The starting design is a 93-residue minibinder set against RsfS, a bacterial ribosomal silencing factor.

Target sequence: MEPLELAKKVVEILDELKAENIVMLDVKGMTPMCDYFVIATIISPLQSQAIVDRLEQFGKQQKVPRNLEGGPSSKWILVDLGDVIVHLFGKEERLYYNLEELWKRKS

Starting design: MEEVLEALERARKRISRKFRALLDLTLYEFEAAMEEEEFSVEELEELAERIIDRLERAAEEEEEPPEAMKEIFEMIKEQLGEDLEEYKERARQ

Here is the predicted structure of the unmutated complex.
Amino acid sequence: MEPLELAKKVVEILDELKAENIVMLDVKGMTPMCDYFVIATIISPLQSQAIVDRLEQFGKQQKVPRNLEGGPSSKWILVDLGDVIVHLFGKEERLYYNLEELWKRKS
Amino acid sequence: MEEVLEALERARKRISRKFRALLDLTLYEFEAAMEEEEFSVEELEELAERIIDRLERAAEEEEEPPEAMKEIFEMIKEQLGEDLEEYKERARQ
Repeated sequence: MEPLELAKKVVEILDELKAENIVMLDVKGMTPMCDYFVIATIISPLQSQAIVDRLEQFGKQQKVPRNLEGGPSSKWILVDLGDVIVHLFGKEERLYYNLEELWKRKS
Repeated sequence: MEEVLEALERARKRISRKFRALLDLTLYEFEAAMEEEEFSVEELEELAERIIDRLERAAEEEEEPPEAMKEIFEMIKEQLGEDLEEYKERARQ
């Protein structure tokens, strides 16, 4: 699956599970880690667990990497799907680290 | 920037993906700010301080390996310091 298609499907999964303020960032040229970041705000550990479970199932189906950093109660959870890295933040941590503002300097 | 990239490559398996993501984007931001030359020397110094503060918080919260963090932070601070001195020199011309 092309990296952009993978990222779009991740956005669909996050939207279905009611993650807030979902953004997709093209990070090619800014980091060698992946092609896209997908960033969303989470509001509870239960929601976080559901999202992580769904993303891991999706990654298995697509035969892509599935590396997780952070547990359900973490305020910053990272799911590495290879060409796409998903960042799930609590509201305050999202504002503090502000990855999307760093991306905006690109343009 | 090659020294930072080499340090990242050596330490990559020993540090979190969260830290690597933040590091890559903040260094990109700093380089872009220098290239655009829209910032005063003071503004660029403040940006470097904020970059270090964010990286230090992330390293602490993710419990990154202390030895890897010491090496990486020394390289980052040296590189930012050299970049700032180069920027100051261009501003005098």

The binder leans on its second and third helices. On helix 2, R17 and K18 meet target strand residues around E69, A21 and L25 lie against a greasy patch that includes target F37, and E29 and E36 reach target R105. Helix 3 covers target Y96 and Y97.

Every structure and every change in binding here is computed, not measured. Each step makes swaps in the current lead, the best design so far, and is compared with it. A "position" always belongs to the binder.

## Step 1: positions 21, 39 and 58

Q: Do A to I at position 21, F to Y at 39 and A to G at 58 raise predicted binding?

A: They don't; they lower it. On helix 2, I21 adds a contact with target I85, and in a loop, Y39 gains a hydrogen bond to target R105. But G58 on helix 3 all but loses target Y97. Glycine also tends to destabilize helices, so it may outweigh the gains.

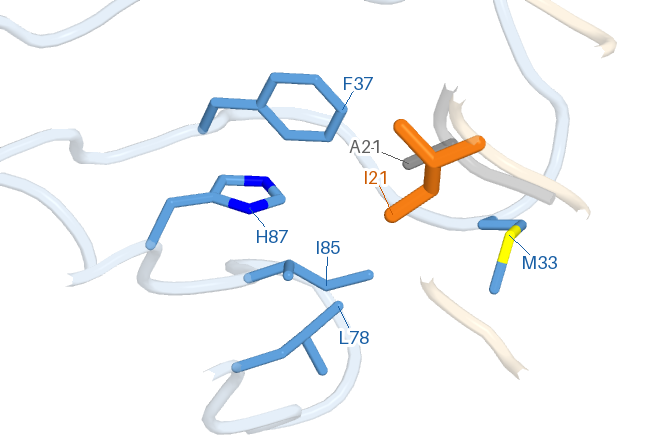
A to I at position 21 beside target M33, F37 and I85, with the old side chain gray, the new one orange and target residues blue. In every panel, a dashed line is a polar contact in that particular model; only those that persist from model to model count as bonds in the text.

## Step 2: positions 16, 18 and 24

Q: Are S to N at position 16, K to R at 18 and D to T at 24 a predicted upgrade?

A: No, a steep downgrade. Loop position 16 only grazes the target either way. On helix 2, R18 gains a salt bridge to target E69 but loses target I77, while T24 drops the hydrogen bond to target T31. These small changes don't explain so large a fall.

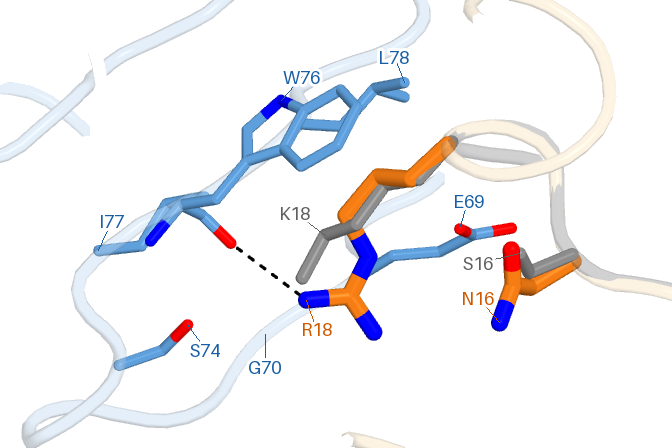
K to R at position 18 and S to N at 16, near target E69, W76 and L78.

## Step 3: positions 24, 39 and 58

Q: Is the binder predicted to bind better with D to Y at position 24, F to L at 39 and A to V at 58?

A: Yes, better, and this becomes the current lead. Y24 trades a hydrogen bond for packing along target loop residues T31, P32 and M33. V58 reaches target W76 as well as Y97, while L39 lets go of target R105. Covering more nonpolar surface plausibly helps, though no swap is tested alone.

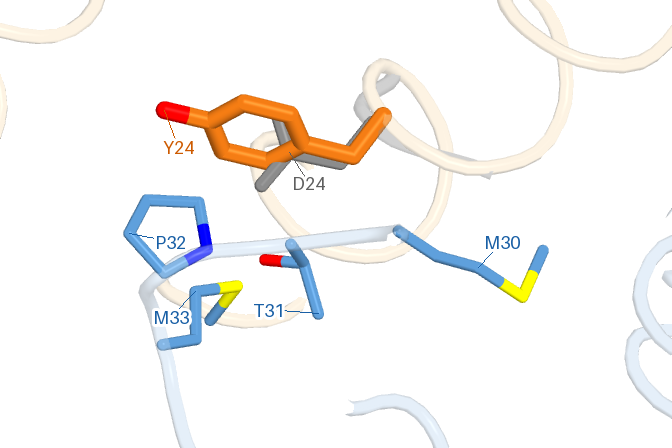
D to Y at position 24, beside target T31, P32 and M33.

## Step 4: positions 18, 21 and 29

Q: With K to G at position 18, A to L at 21 and E to K at 29, is predicted binding stronger or weaker?

A: Much weaker, and the binder finds no reliable placement. Glycine removes the side chain that lay on target W76 and L78, leucine may crowd target F37, and lysine replaces a salt bridge to target R105 with a like charge. Any of these helix 2 swaps could contribute.

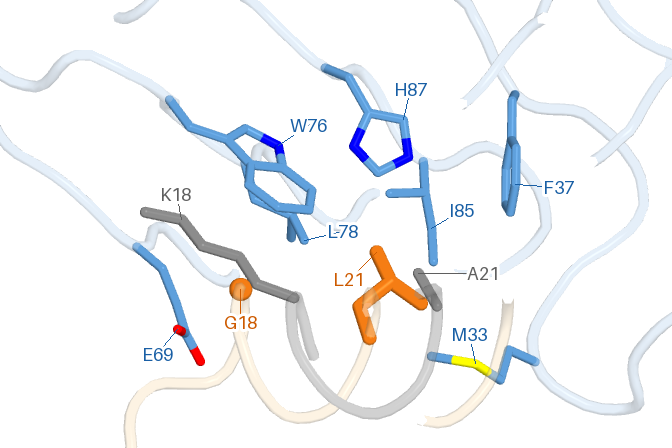
K to G at position 18 and A to L at 21, with target F37, E69 and W76.

## Step 5: positions 18, 20 and 29

Q: Do K to A at position 18, R to L at 20 and E to S at 29 weaken predicted binding?

A: Yes, greatly, and again the docking is uncertain. The old side chains at 20 and 29 touched target M33 and R105, respectively. Suspicion falls on the shortened side chain at 18, a feature shared with step 4.

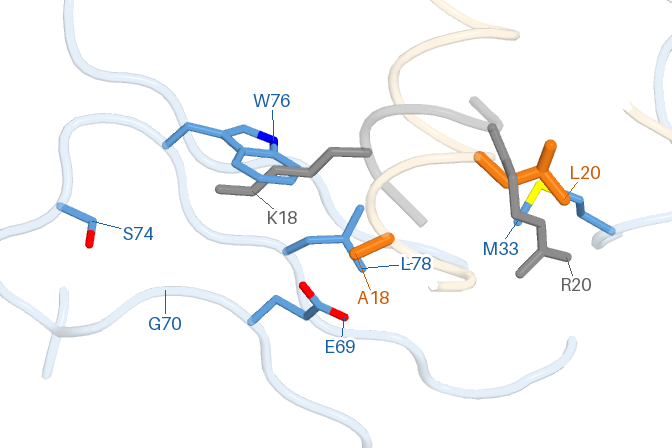
K to A at position 18 and R to L at 20, with target M33, E69 and W76.

## Step 6: positions 20, 22 and 57

Q: What is expected from R to K at position 20, L to I at 22 and R to E at 57?

A: Probably diminished binding. On helix 2, K20 keeps target M33 and I22 adds target W76. On helix 3, E57 loses target Y96 and the salt bridge to target E93. Placing an acid near that glutamate may be the cost.

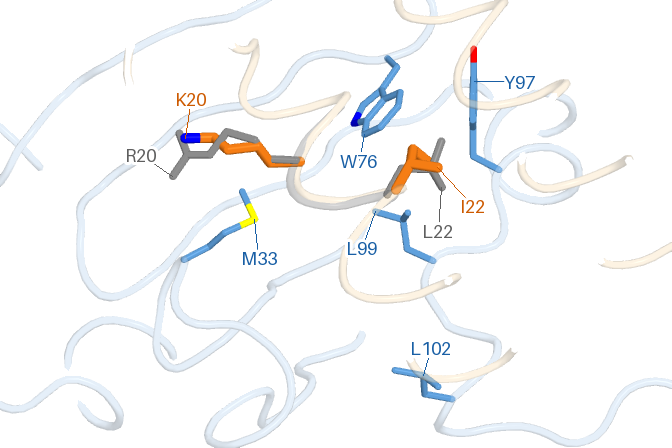
L to I at position 22 and R to K at 20, near target M33, W76 and Y97.

## Step 7: positions 17, 25 and 57

Q: Do R to S at position 17, L to K at 25 and R to L at 57 raise predicted binding?

A: They don't; it is flat, so the current lead stays. S17 gives up salt bridges to target E69 and D80 but still hydrogen-bonds to E69. K25 leaves target M30 and F37 and bonds to the backbone of target N98. L57 keeps only target Y96. The new hydrogen bonding may offset these losses.

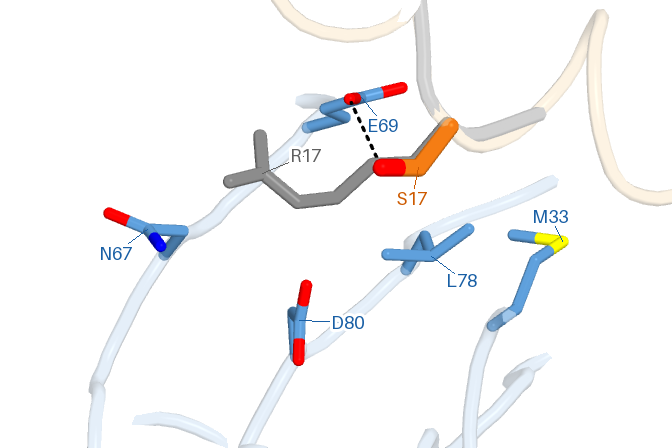
R to S at position 17, near target E69, L78 and D80.

## Step 8: positions 24, 29 and 61

Q: Are Y to F at position 24, E to R at 29 and E to Y at 61 a predicted upgrade?

A: No, a downgrade. F24 keeps the tyrosine's contacts, and Y61 on helix 3 only brushes target K75. R29 loses target R105, perhaps through charge repulsion. Binder R54 and R57 also lose polar links to the target.

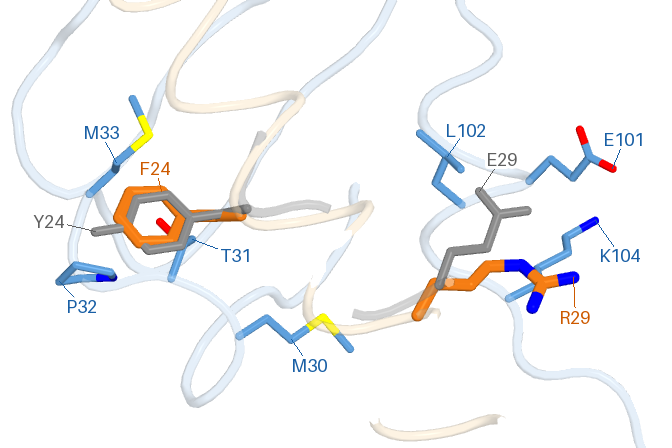
Y to F at position 24 and E to R at 29, near target P32, M33 and L102.

## Step 9: positions 18, 20 and 58

Q: Is the binder predicted to bind better with K to M at position 18, R to F at 20 and V to M at 58?

A: No, far worse. M18 packs much as lysine did but loses the hydrogen bond to the backbone of target W76, which methionine's side chain cannot donate. F20 adds target P32, M58 loses target Y97, and binder A21 leaves target F37. Greasy bulk seems a poor substitute for the earlier fit.

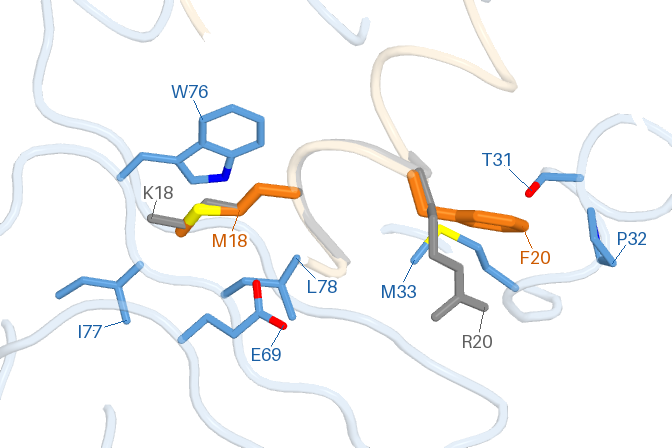
K to M at position 18 and R to F at 20, near target P32, M33 and W76.

## Step 10: position 54

Q: With R to K at position 54, is predicted binding stronger or weaker?

A: Stronger, and this becomes the current lead. Both residues, on helix 3, rest on target Y96 and Y97 and hydrogen-bond to the backbone of Y97. The gain belongs to this swap alone, though the contacts don't explain it; the slimmer lysine may simply fit better.

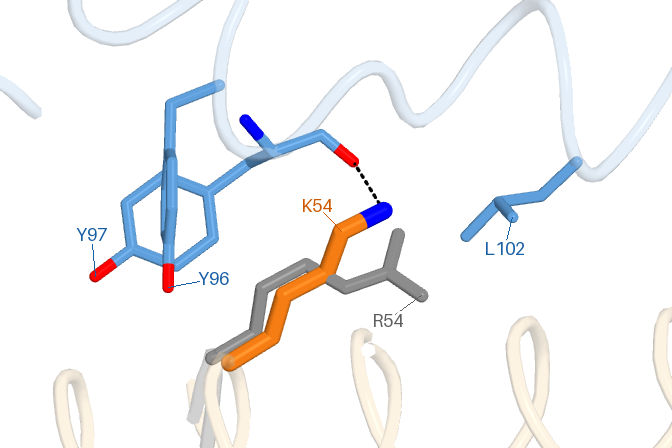
R to K at position 54, beside target Y96 and Y97.

## Step 11: positions 25, 31 and 36

Q: Do L to D at position 25, E to K at 31 and E to R at 36 weaken predicted binding?

A: No, it is about unchanged, and the swaps are dropped. D25 sheds most of the leucine's packing but hydrogen-bonds to target W103, which may compensate. Further along helix 2, position 31 makes no lasting contact, and R36 replaces a salt bridge to target R105 with a like charge.

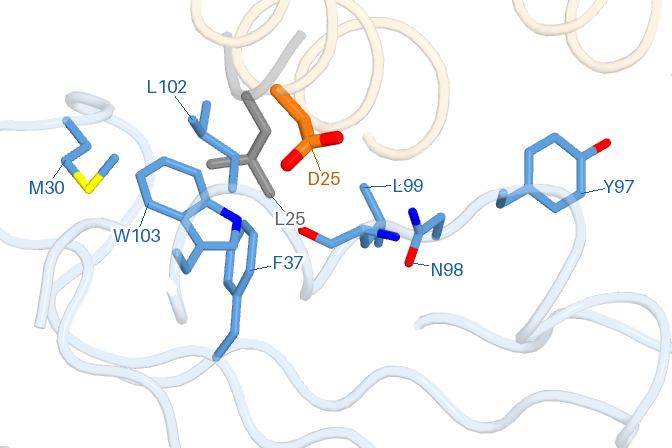
L to D at position 25, near target F37, L99 and W103.

## Step 12: positions 22, 28 and 32

Q: What is expected from L to Y at position 22, Y to S at 28 and A to Q at 32?

A: Probably diminished binding. On helix 2, Y22 gains target L99 and L102, but binder K54 and R57 leave target Y97, perhaps displaced by the ring. Little S28 hardly reaches target M30 and K106, which tyrosine covered. Q32 touches target R105 as alanine did.

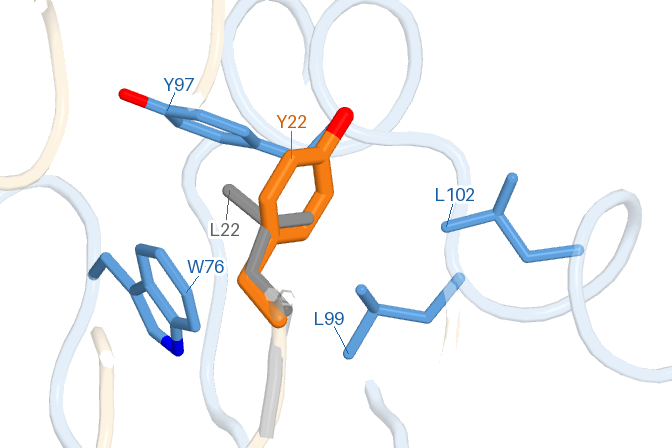
L to Y at position 22, among target Y97, L99 and L102.

## Step 13: positions 26, 29 and 32

Q: Do T to A at position 26, E to S at 29 and A to Q at 32 raise predicted binding?

A: They do, and all three enter the current lead. Contacts on helix 2 stay the same: position 26 grazes target L102, 29 meets target L102 and R105, and 32 meets R105. That leaves the gain unexplained. S29 and Q32 each appeared in a losing step, so their companion swaps may have caused those losses.

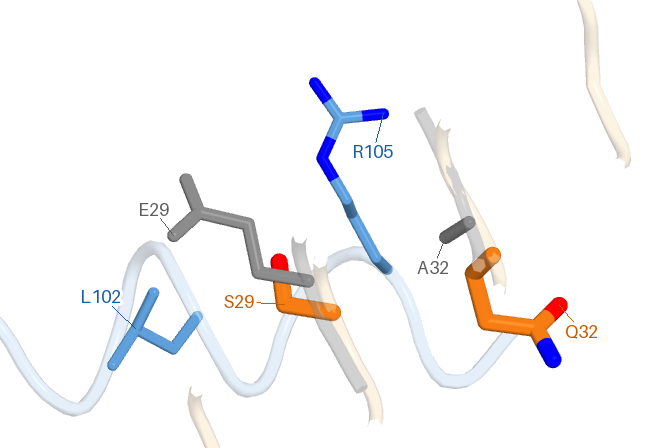
E to S at position 29 and A to Q at 32, beside target L102 and R105.

## Step 14: position 14

Q: Is R to E at position 14 a predicted upgrade?

A: No, more of a sidegrade, and it is not kept. Neither side chain at this helix 1 site holds on to the target, which likely explains why reversing the charge matters little.

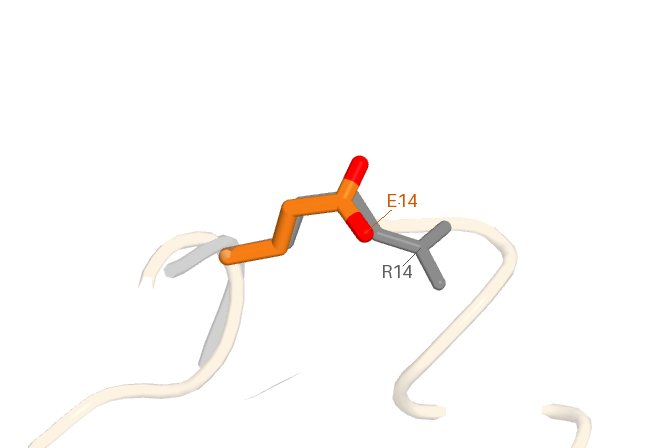
R to E at position 14, with no target residue near enough to draw.

## Step 15: position 36

Q: Is the binder predicted to bind better with E to A at position 36?

A: No, about the same, so glutamate stays. Alanine gives up the salt bridge to target R105, suggesting that this pairing is worth little, as is common for charges exposed to water.

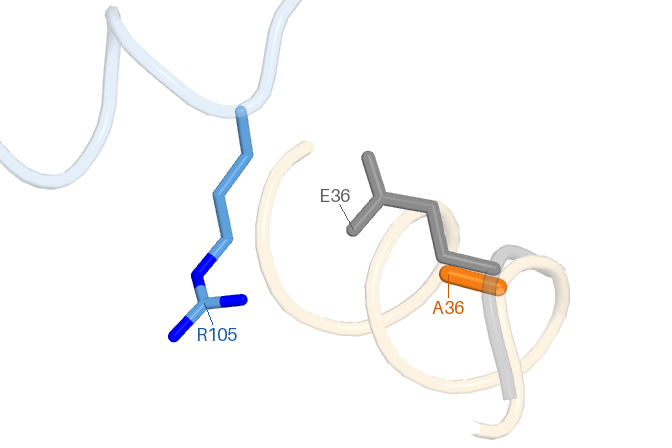
E to A at position 36, with target R105.

## Step 16: position 36

Q: With E to Q at position 36, is predicted binding stronger or weaker?

A: Neither; about equal, and the current lead stands. Glutamine has glutamate's length without its charge and only skims target R105. The salt bridge again looks dispensable.

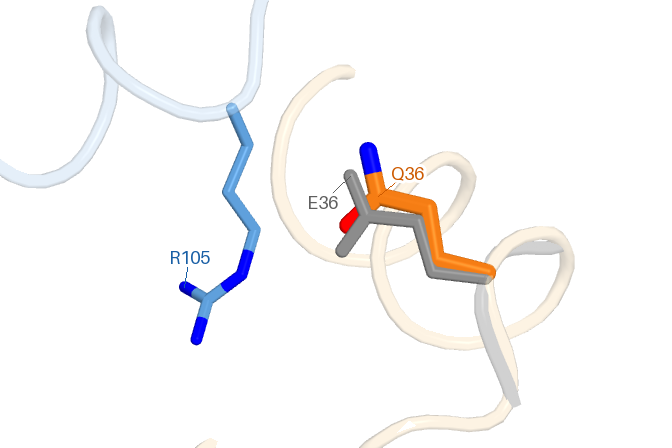
E to Q at position 36, with target R105.

## Step 17: position 57

Q: Does R to H at position 57 weaken predicted binding?

A: No, it is essentially unchanged, and arginine stays. Histidine loses the salt bridge to target E93 but still lies against target Y96 and Y97. As with leucine in step 7, packing here appears to be enough.

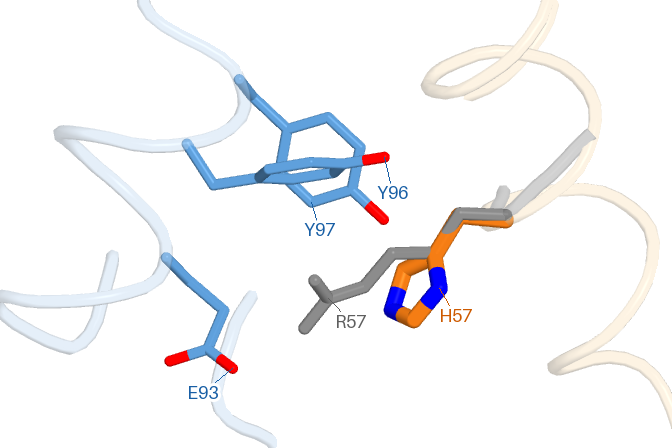
R to H at position 57, near target E93, Y96 and Y97.

## Step 18: positions 24, 39 and 54

Q: What is expected from Y to Q at position 24, L to F at 39 and K to R at 54?

A: Probably diminished binding. Q24 hydrogen-bonds to target T31 but abandons target P32 and M33. F39 regains target R105. R54 adds a hydrogen bond to the backbone of target Y96, yet undoes the gainful swap of step 10. That reversal and the missing ring at 24 are both plausible costs.

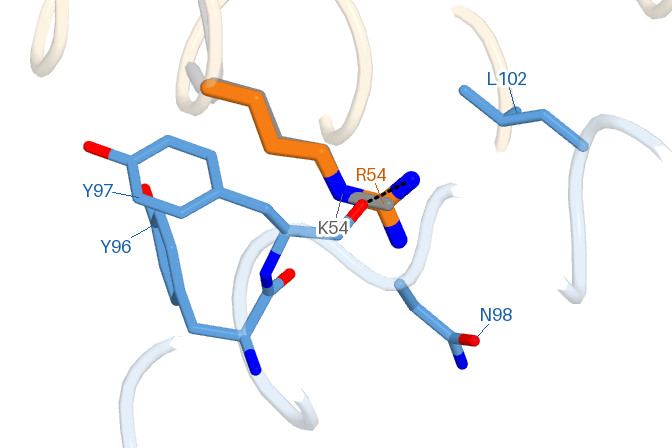
K to R at position 54, beside target Y96 and Y97.

## What this target wants

The best design overall comes from step 13 and carries the swaps of steps 3, 10 and 13. It is predicted to bind far better than the start, with a confidently modelled interface.

Final design: MEEVLEALERARKRISRKFRALLYLALYSFEQAMEEEELSVEELEELAERIIDKLERVAEEEEEPPEAMKEIFEMIKEQLGEDLEEYKERARQ

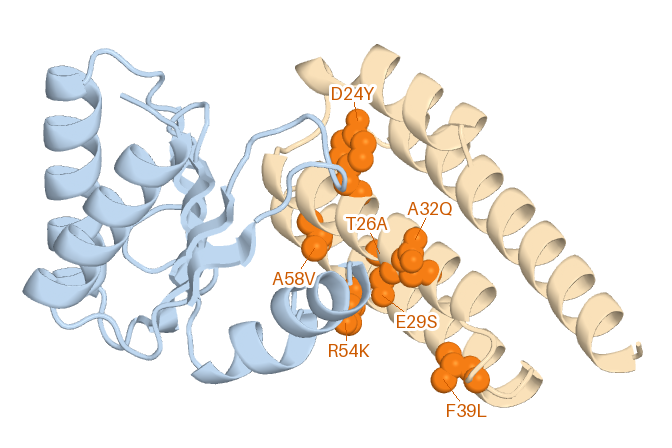
The whole final complex, target pale blue and binder pale orange, with side chains that differ from the start as orange spheres.

The predictions favor lysine at position 18, lying along target E69, W76 and L78 and bonding to the backbone there. Every step replacing it fares far worse, though always with other swaps. They also favor a ring at 24 over target T31, P32 and M33, valine at 58 against target W76 and Y97, and lysine at 54 on target Y96 and Y97. Only that last gain is isolated. A26, S29 and Q32 are favored as a group, facing target L102 and R105.

Binder R20, A21, L22 and Y28 look worth keeping, since designs altering them all lose ground. Positions 17 and 25 make many contacts yet tolerate the polar replacements tried, and the salt bridges from 36 and 57 seem optional.

On the evidence of combined swaps, the predictions argue against extra bulk at 21, a positive charge at 29, an acid at 57, and glycine or methionine at 58.